# Fitting a Nanobody to a RelE/StbE-Family Toxin

An exposed tryptophan gives this site its character: a broad aromatic face on a strand, with a phenylalanine close by and a patch of acidic residues not far away. The target is a type II toxin-antitoxin system mRNA interferase toxin of the RelE/StbE family, from Planctomycetia; toxins of this family cut messenger RNA. The binder is a nanobody. Every structure and every binding outcome described here is computed, and none has been measured.

Target sequence: MAKLPNSFRSRNRTTKDFRDLFARLPRRIQELTRSACVLFDADPDHPSLRHHKLDDLKKASHLPDSFSVSITMQYRAIYFVDNNGINVWYWIGTHADCDTFTGKK

Starting nanobody sequence: EVQLVESGGGLVQPGGSLRLSCAASGYDFSLYAMGWYRQAPGKGREFVAAIFSSGITKYADSVKGRFTISRDNSKNTVYLQMNSLRAEDTAVYYCAASTGSRPLAGYWGQGTQVTVSS

In silico complex, binder last:
């Protein structure tokens, strides 16, 4: 995630947790994640992102005010909105792990 | 071996305060997120608060303005200052931690009981 546009960095931050998870992804997925961030910055409602708010289910481990963005059909990233309106990206992984983390399965 | 040990729970009257502590060992948590979850009898575990290495915090709506999470990285310890306690805050409180391979809530402590009753 090192070389993202300045406009993206003005409203978005990544956590160490996110960066460590990102570093473990296949190189192709890392590149696609950068492309998804550029698209998100330009048009967060683009259909390919499948951008949506996560439900606050009892068994969910994700944070309140969290949102999901698709990198591919098999990979997703999650952010929450802090008190200043900054998007804090704190998780990235497979769709299956996302369902576990968010309590959908 | 990662270990999380909670302390500071107890019995308190409504409107009272408690300060929970969670000492972490077996890894340097100064680089990673830590947080608190709670579980009331007969209910699922719910998120309470998290603090990231940058100092960014996030709170559940039910505790905003009453609870404050903080950390002391020199002691690998996270704290939860709980003010204006209510009966619905009664629960076992669990410290949670992330590592580079696990997101927040990847490791849990054994929990500390907080009971708020008149």
């Amino acid at each position: 995630m090192a070389k993202l546009p300045n406009s993206f960095r003005s409203r978005n931050r990544t956590t160490k947790d996110f960066r460590d998870l990102f570093a473990r992804l296949p190189r192709r997925i890392q590149e696609l994640t950068r492309s998804a961030c550029v698209l998100f910055d330009a048009d967060p409602d683009h259909p390919s992102l499948r951008h949506h708010k996560l439900d606050d289910l009892k068994k969910a481990s994700h944070l309140p005010d969290s949102f999901s963005v698709s990198i591919t059909m098999q990979y997703r990233a999650i952010y929450f909105v802090d008190n200043n309106g900054i998007n804090v990206w704190y998780w990235i992984g497979t769709h299956a792990d996302c369902d576990t983390f968010t309590g959908k399965k | 071996e990662v270990q999380l040990v909670e302390s500071g729970g107890g019995l308190v009257q409504p409107g009272g305060s408690l300060r929970l502590s969670c000492a972490a060992s077996g890894y340097d948590f100064s680089l990673y997120a830590m947080g608190w979850y709670r579980q009331a009898p007969g209910k699922g575990r719910e998120f309470v608060a998290a603090i990231f290495s940058s100092g960014i915090t996030k709170y559940a709506d039910s505790v905003k303005g009453r609870f404050t999470i903080s950390r002391d990285n020199s002691k690998n310890t996270v704290y939860l200052q709980m003010n204006s306690l209510r009966a619905e805050d009664t629960a076992v409180y669990y410290c949670a931690a992330s590592t580079g391979s696990r997101p927040l809530a990847g490791y849990w402590g054994q929990g500390t009981q907080v009971t708020v009753s008149s």

Residues are numbered sequentially along each chain, not by an antibody scheme. The tryptophan is the target's Trp91, and in the starting model the binder's Pro103, in CDR3, rests against it and the target's Phe101. The binder's Phe52, in CDR2, fills a greasy pocket formed by target residues Thr15, Leu63, Phe80 and Tyr90, while its neighbor Ile56 leans on the target's Val88. The binder's Lys58 forms a salt bridge with the target's Asp65. In CDR1, binder residues Leu31 and Tyr32 lie against the target's Lys16, and the backbone of Ala33 hydrogen-bonds to the target's Asp17.

## Trial 1: Gly100→Leu and Ala105→Gly

Both replacements fall in CDR3. In the template, the binder's Gly100 skims the target's Asp20, Leu21 and Arg24, and its Ala105 lightly touches the target's Ser61. Swapped into the template, the pair is predicted to impair binding. The variant yields no reliable pose, so its new contacts can't be read. One possible reason is that leucine's bulk crowds a spot where glycine fits closely. The template stays as it is.

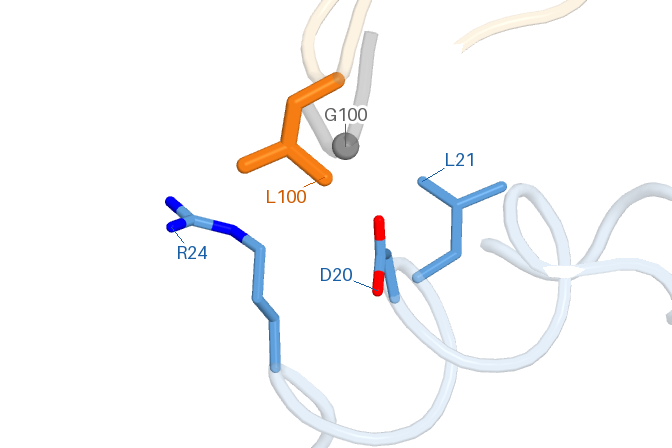
Gly100→Leu in close-up, with the old side chain gray, the new one orange and target residues Asp20, Leu21 and Arg24 blue. Each close-up shows one of several predicted models, with close polar atoms joined by dashes; the text goes by what most predictions agree on, which may be fewer bonds.

## Trial 2: Tyr32→Trp and Phe52→Trp

The binder's Tyr32 lies on the target's Lys16 and hydrogen-bonds to the target's Asp20. Phe52 occupies the pocket of Thr15, Leu63, Phe80 and Tyr90. Note on Tyr32→Trp with Phe52→Trp: predicted binding goes down. Again the model offers no dependable placement. Tryptophan is larger than phenylalanine and may overfill the pocket, though the two changes can't be separated. Neither is kept.

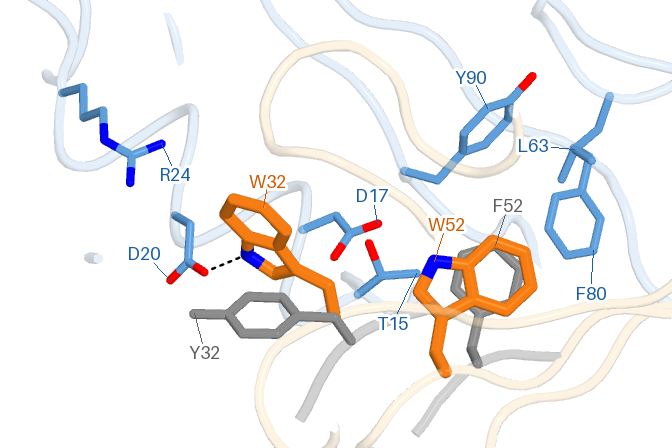
Tyr32→Trp and Phe52→Trp, drawn with target residues including Asp17, Asp20, Leu63, Phe80 and Tyr90.

## Trial 3: Phe52→Trp, Ser98→Pro and Ala105→Val

Phe52→Trp returns with two CDR3 replacements. The binder's Ser98 hydrogen-bonds to the target's Asp17, and Ala105 only brushes the target's Ser61. If these three changes are made, the binder is predicted to bind the target worse. The pose is too uncertain to interpret. Proline's side chain can't supply the hydrogen bond that serine makes, which may contribute. The template is unchanged.

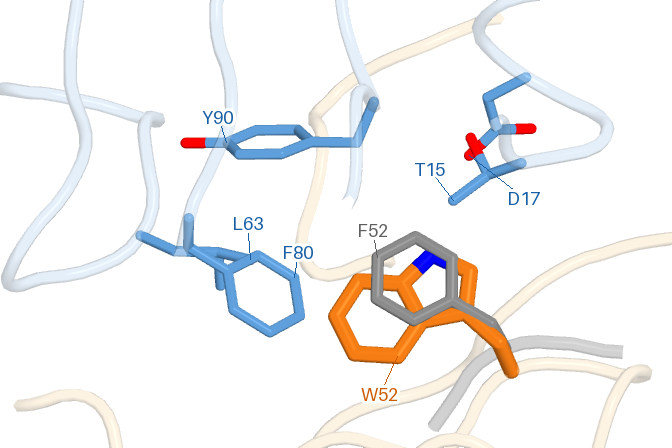
Phe52→Trp, shown with target residues Thr15, Asp17, Leu63, Phe80 and Tyr90.

## Trial 4: Ser98→Arg and Gly100→Gln

The same Ser98, with its bond to the target's Asp17, now becomes a long, positively charged side chain, and Gly100, grazing Asp20, Leu21 and Arg24, becomes glutamine. Binding-wise, the double variant is predicted to be much impaired. An arginine near an aspartate looks reasonable on charge alone, and with no trusted pose the contacts don't explain the drop. Both replacements are dropped.

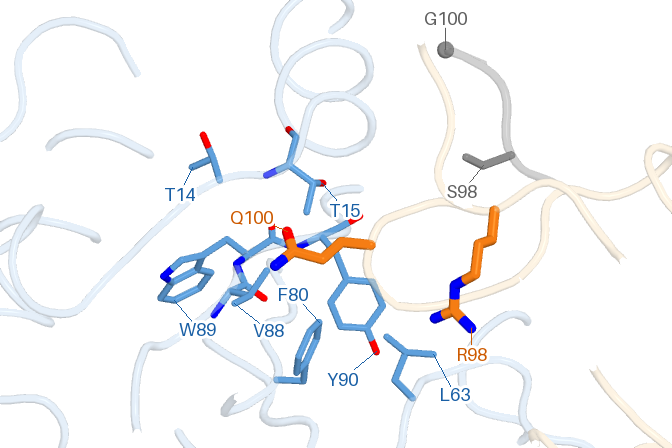
Ser98→Arg and Gly100→Gln, laid onto the earlier design's pose, with target residues including Leu63, Phe80, Val88 and Tyr90.

## Trial 5: Tyr32→His, Ile56→Thr and Ser101→Pro

Tyr32 contacts the target's Lys16 and Asp20, Ile56 rests on the target's Val88, and Ser101 makes slight contact with the target's Leu21 and Arg24. Swapped into the template, the triple change is predicted to impair binding. No clear arrangement emerges for the variant. Threonine is more polar than isoleucine and probably suits the greasy Val88 less well, but that is only one of three changes. The template carries on.

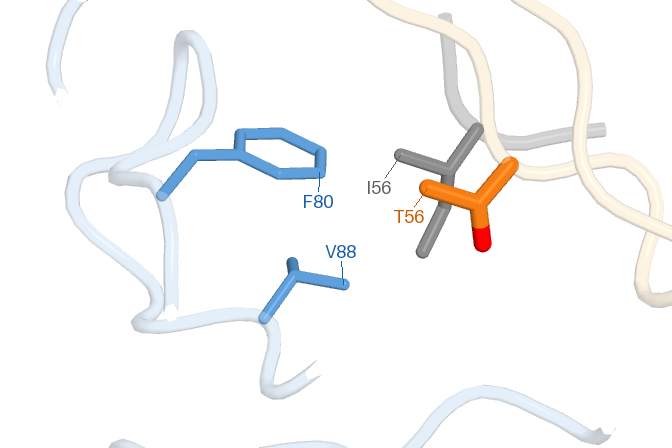
Ile56→Thr, shown beside target residues Phe80 and Val88.

## Trial 6: Ser30→Ile, Tyr32→Leu and Gly100→Phe

The binder's Ser30, in CDR1, has no lasting contact with the target. Tyr32 and Gly100 touch what they did before: Lys16 and Asp20 for the tyrosine, Asp20, Leu21 and Arg24 for the glycine. Note on this trio: predicted binding goes down sharply. The new contacts remain unresolved. Leucine can't replace tyrosine's hydrogen bond to Asp20, a plausible part of the loss. None of the three is retained.

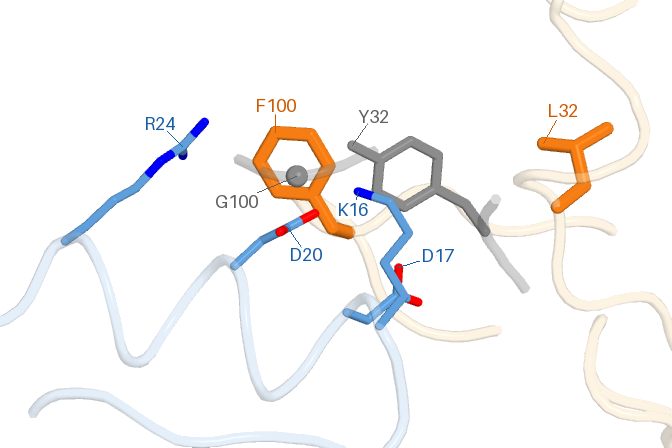
Tyr32→Leu and Gly100→Phe, with target residues Lys16, Asp17, Asp20 and Arg24.

## Trial 7: Gly100→Lys and Pro103→Ser

Gly100 is tried as lysine, and Pro103, which sits against the target's Trp91 and Phe101, becomes serine. If both replacements are made, the binder is predicted to bind the target worse. The model can't place the variant with any certainty. Serine is smaller and more polar than proline, so it probably covers the two aromatic rings less well. The template keeps both original residues.

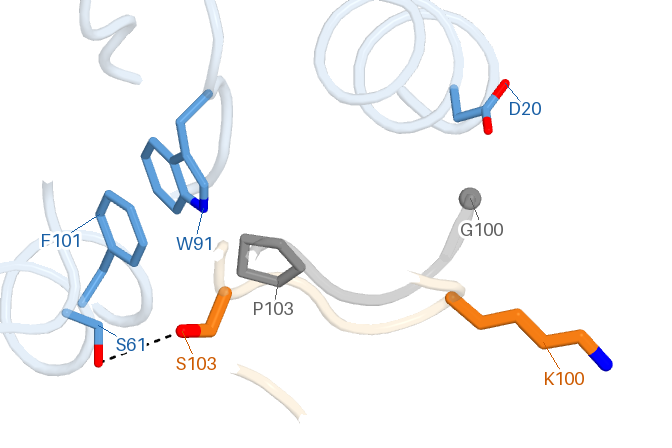
Gly100→Lys and Pro103→Ser, with target residues Asp20, Ser61, Trp91 and Phe101.

## Trial 8: Ile56→Phe and Ala105→Gln

Ile56 contacts the target's Val88; Ala105 lies lightly against the target's Ser61. Binding-wise, the Ile56→Phe, Ala105→Gln variant is predicted to be much impaired. Its pose is not resolved well enough to show where the new side chains go. Both are larger than the ones they replace, and crowding is a fair guess. Neither goes forward.

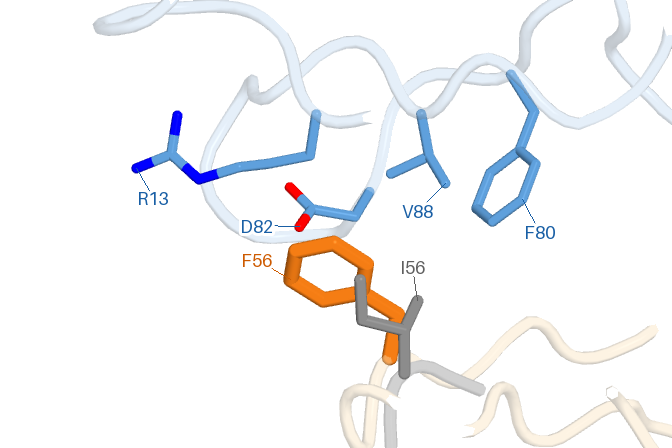
Ile56→Phe, drawn with target residues Arg13, Phe80, Asp82 and Val88.

## Trial 9: Tyr32→Arg and Arg102→Phe

Tyr32 still holds its contacts with the target's Lys16 and Asp20, while the binder's Arg102, in CDR3, has no settled partner. Swapped into the template, the pair is predicted to boost binding. Phe102 now lies on the target's Thr100 and Phe101, Arg32 just reaches the target's Asp17, and the backbone of Gly100 hydrogen-bonds to Trp91. An aromatic ring suits Phe101, which may help, but the two replacements aren't tested apart. Both enter the template.

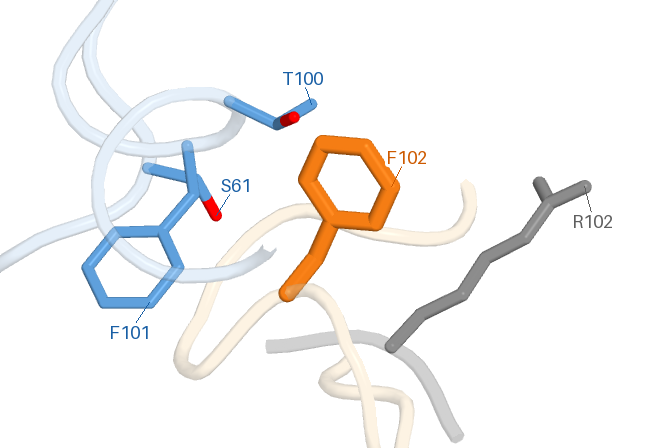
Arg102→Phe, with the old binder laid onto the new pose and target residues Ser61, Thr100 and Phe101 drawn.

## Trial 10: Ser54→Glu and Phe102→Gly

The binder's Ser54, in CDR2, has no steady contact. Phe102 covers the target's Thr100 and Phe101, and this replacement removes its ring. Note on Ser54→Glu with Phe102→Gly: predicted binding goes up by a large margin. Glu54 rests on the target's Thr15 and Lys16, hydrogen-bonds to the backbone of Lys16 and forms a salt bridge with the target's Arg19. Arg32 gains a salt bridge with Asp20, while Gly102 only grazes Trp91 and Phe101, and Gly100 loses its bond to Trp91. A negative side chain suits this basic corner, a likely source of the gain, though the pair is untested separately. Both changes are carried forward.

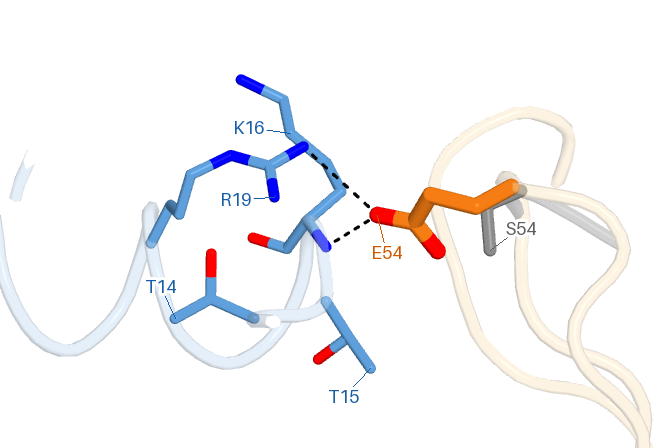
Ser54→Glu, with target residues Thr14, Thr15, Lys16 and Arg19.

## Trial 11: Arg32→Tyr and Ile56→Pro

Arg32 now forms salt bridges with the target's Asp17 and Asp20, and this replacement restores the original tyrosine. Ile56 still leans on Val88. If both changes are made, the binder is predicted to bind the target worse. Tyr32 merely grazes Asp17, and Pro56 has only faint contact with Phe80 and Val88. Losing a positive charge beside two aspartates probably hurts, but the weaker contact at position 56 may too. The template keeps Arg32 and Ile56.

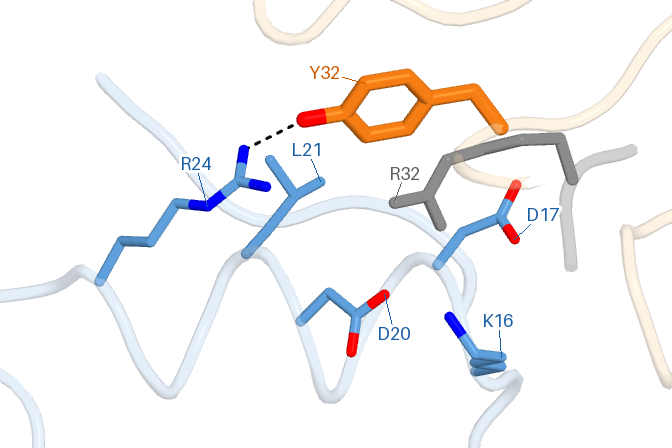
Arg32→Tyr, with target residues including Lys16, Asp17, Asp20 and Arg24.

## Trial 12: Ser53→Ile and Ser101→Ile

The binder's Ser53, in CDR2, lightly touches the target's Lys16, and the backbone of Ser101 hydrogen-bonds to Trp91. Binding-wise, the double isoleucine variant is predicted to be impaired. Ile53 sits more fully on Lys16, Ile56 adds contact with Phe80, and Ser98 bonds to Asp17. Ile101, however, loses the backbone bond and only skims Leu21 and Trp91. That lost bond may outweigh the gains. The template stands.

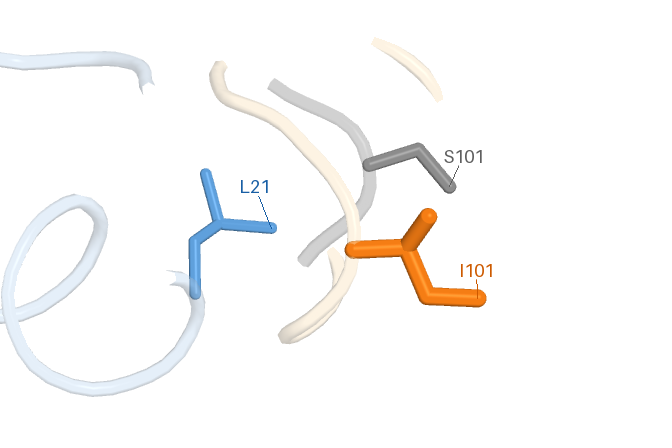
Ser101→Ile, with the target's Leu21.

## Trial 13: Leu31→Phe, Phe52→Tyr and Ser53→Asn

Leu31 rests on the target's Lys16, Phe52 fills its pocket, and Ser53 is at the edge of Lys16. Swapped into the template, the three changes are predicted to impair binding severely. Phe31 and Tyr52 keep the old partners, and Asn53 adds a faint touch on Arg19. Ser98 gains a bond to Asp17, but Ala33 loses its own, and Pro103 loses its contact with Tyr90. Tyrosine's extra polar group may sit poorly in a greasy pocket, but the contacts don't single out a cause. Nothing is kept.

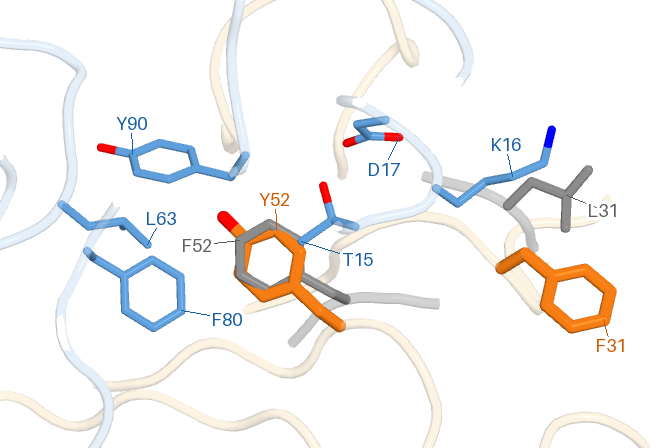
Leu31→Phe and Phe52→Tyr, with target residues including Lys16, Leu63, Phe80 and Tyr90.

## Trial 14: Ala33→Leu and Ser101→Ile

The backbones of Ala33 and Ser101 hydrogen-bond to the target's Asp17 and Trp91, respectively. Note on this pair: predicted binding stays about where it was. Both backbone bonds survive, and Ile101 also lies against the target's Asp97, while Glu54 loses its salt bridge with Arg19. The gain and loss may roughly cancel. The template is not changed.

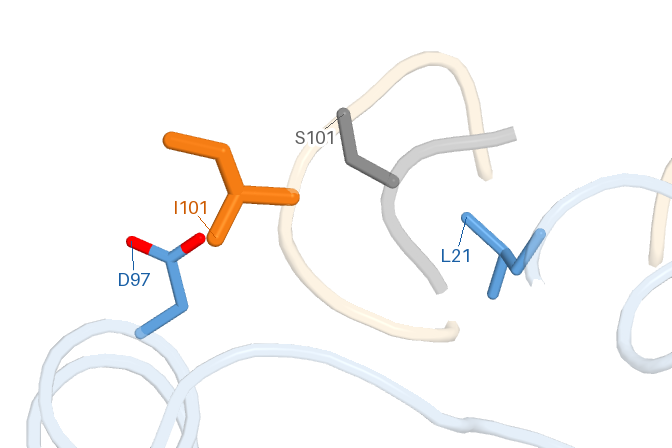
Ser101→Ile, with target residues Leu21 and Asp97.

## Trial 15: Ala33→Leu and Gly102→Phe

Ala33→Leu is repeated, and Gly102, barely in reach of Trp91 and Phe101, regains its phenylalanine. If both are made, the binder is predicted to bind the target about equally well. Leu33 keeps the Asp17 bond and reaches Leu63 and Tyr90; Phe102 covers Ser61, Thr100 and Phe101. Against that, Glu54 loses Arg19 and Ile56 loses Val88, which may offset the new contact. The template remains.

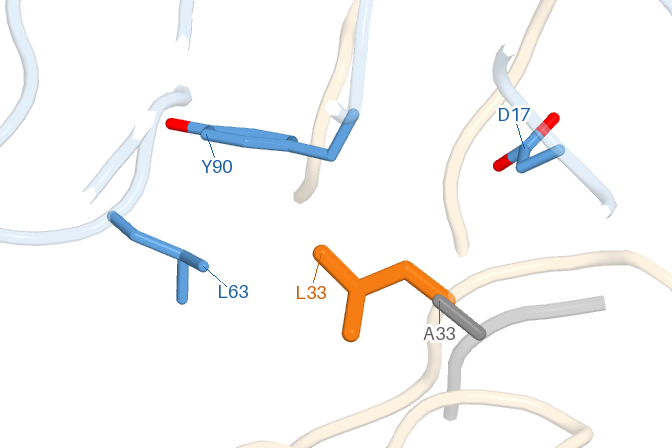
Ala33→Leu, with target residues Asp17, Leu63 and Tyr90.

## Trial 16: Ser101→Ile, Gly102→Phe and Ala105→Ser

Ser101 offers its backbone bond to Trp91, Gly102 skims Trp91 and Phe101, and Ala105 now rests on Phe101. Binding-wise, the triple variant is predicted to be improved. Ile101 keeps the backbone bond and contacts Leu21 and Asp97. Phe102 spreads over Trp91, Asp97, Thr100 and Phe101. Ser105 just touches Ser61, and Arg32 loses its salt bridge with Asp20. The added greasy and aromatic surface probably helps, with no single change proven responsible. All three enter the template.

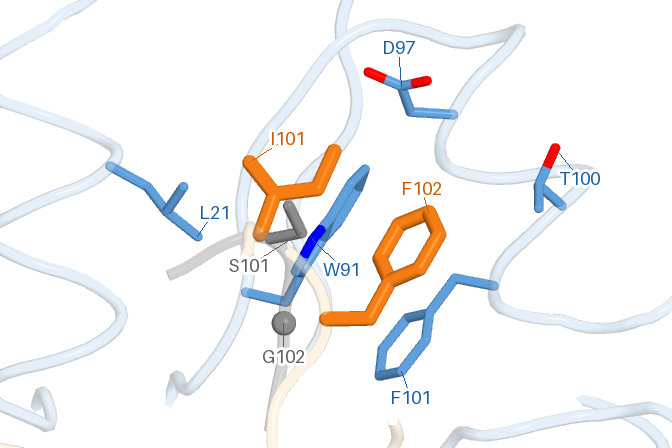
Ser101→Ile and Gly102→Phe, with target residues Leu21, Trp91, Asp97, Thr100 and Phe101.

## Trial 17: Ala33→Leu and Ser105→Gly

Ala33 holds Asp17 through its backbone, and Ser105 has its slight contact with Ser61. Swapped into the template, the pair is predicted to leave binding about the same. Leu33 adds contact with Leu63, and Phe102 reaches Ser61. Gly105 touches nothing steadily, Arg32 loses its salt bridge with Asp17, and Glu54 comes near that same aspartate, an unfavorable pairing of like charges. The mixed changes fit a flat result. Neither replacement is adopted.

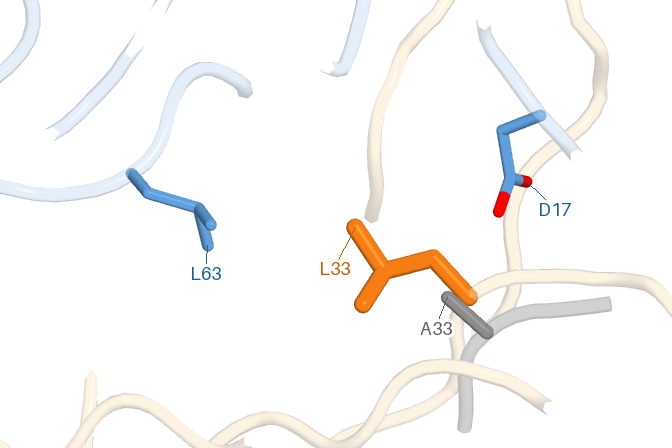
Ala33→Leu, with target residues Asp17 and Leu63.

## Trial 18: Ala33→Leu and Thr99→Gly

Ala33 is changed once more, alongside the binder's Thr99, a CDR3 residue without a steady partner. Note on Ala33→Leu with Thr99→Gly: predicted binding stays roughly put. Leu33 keeps only the backbone bond to Asp17, and Gly99 is as idle as the threonine. Ile101 gains Thr100 and Pro103 gains Ser61, while Ile56 loses Val88 and Lys58 loses its bond to the backbone of Val81. These shifts may balance. The template is left alone.

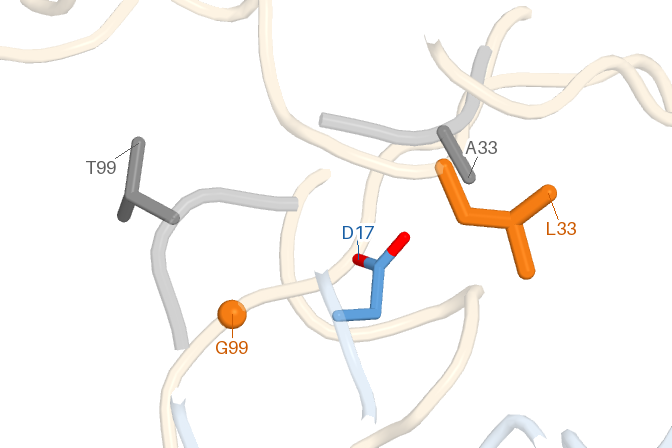
Ala33→Leu and Thr99→Gly, with the target's Asp17.

## The best design

The best design overall is the template from trial 16, predicted to bind far better than the start. It carries Tyr32→Arg, Ser54→Glu, Ser101→Ile, Arg102→Phe and Ala105→Ser.

Final nanobody sequence: EVQLVESGGGLVQPGGSLRLSCAASGYDFSLRAMGWYRQAPGKGREFVAAIFSEGITKYADSVKGRFTISRDNSKNTVYLQMNSLRAEDTAVYYCAASTGIFPLSGYWGQGTQVTVSS

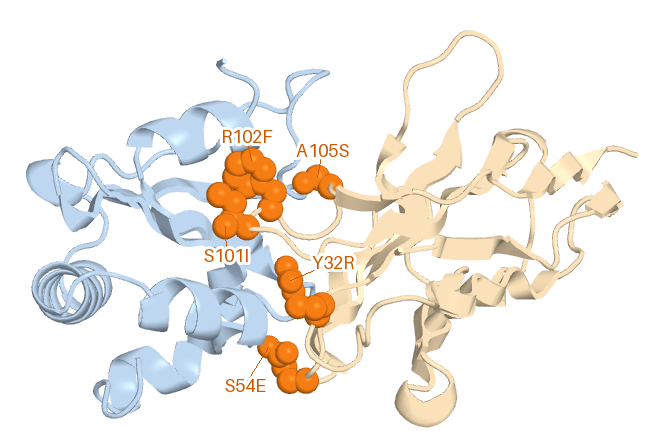
The whole final complex, with the target pale blue, the binder pale orange and the side chains that differ from the start as orange spheres.

## What this target wants from a binder

The predictions favor a binder that matches three surfaces. At the target's Asp17 and Asp20, they favor a positive side chain at binder position 32; every alternative tried there ranks lower, though always alongside other changes. Near Lys16 and Arg19, they favor a negative one at position 54, where glutamate arrives with the largest gain, again in company.

In the pocket of Leu63, Phe80 and Tyr90, they favor keeping Phe52, since variants with tryptophan or tyrosine fall behind. Ile56 likewise outranks threonine, phenylalanine and proline beside Val88. Lys58, paired with Asp65, is never tested but persists in the final model.

Around Trp91 and Phe101, the favored surface is greasy and aromatic: Ile101, Phe102 and Pro103. Isoleucine at 101 does well only in some combinations, and Phe102 is helpful but not indispensable, since the largest gain comes as it is removed. Position 100 is best left as glycine, as leucine, glutamine, phenylalanine and lysine all accompany losses. Position 105 seems to want something small, and leucine at 33 brings no predicted benefit.

What to avoid, then, is bulk where the fit is already close, polar groups facing the greasy pocket, and the loss of charges that complement the target's own. Because nearly every lesson comes from combined changes, single replacements would be the natural next test.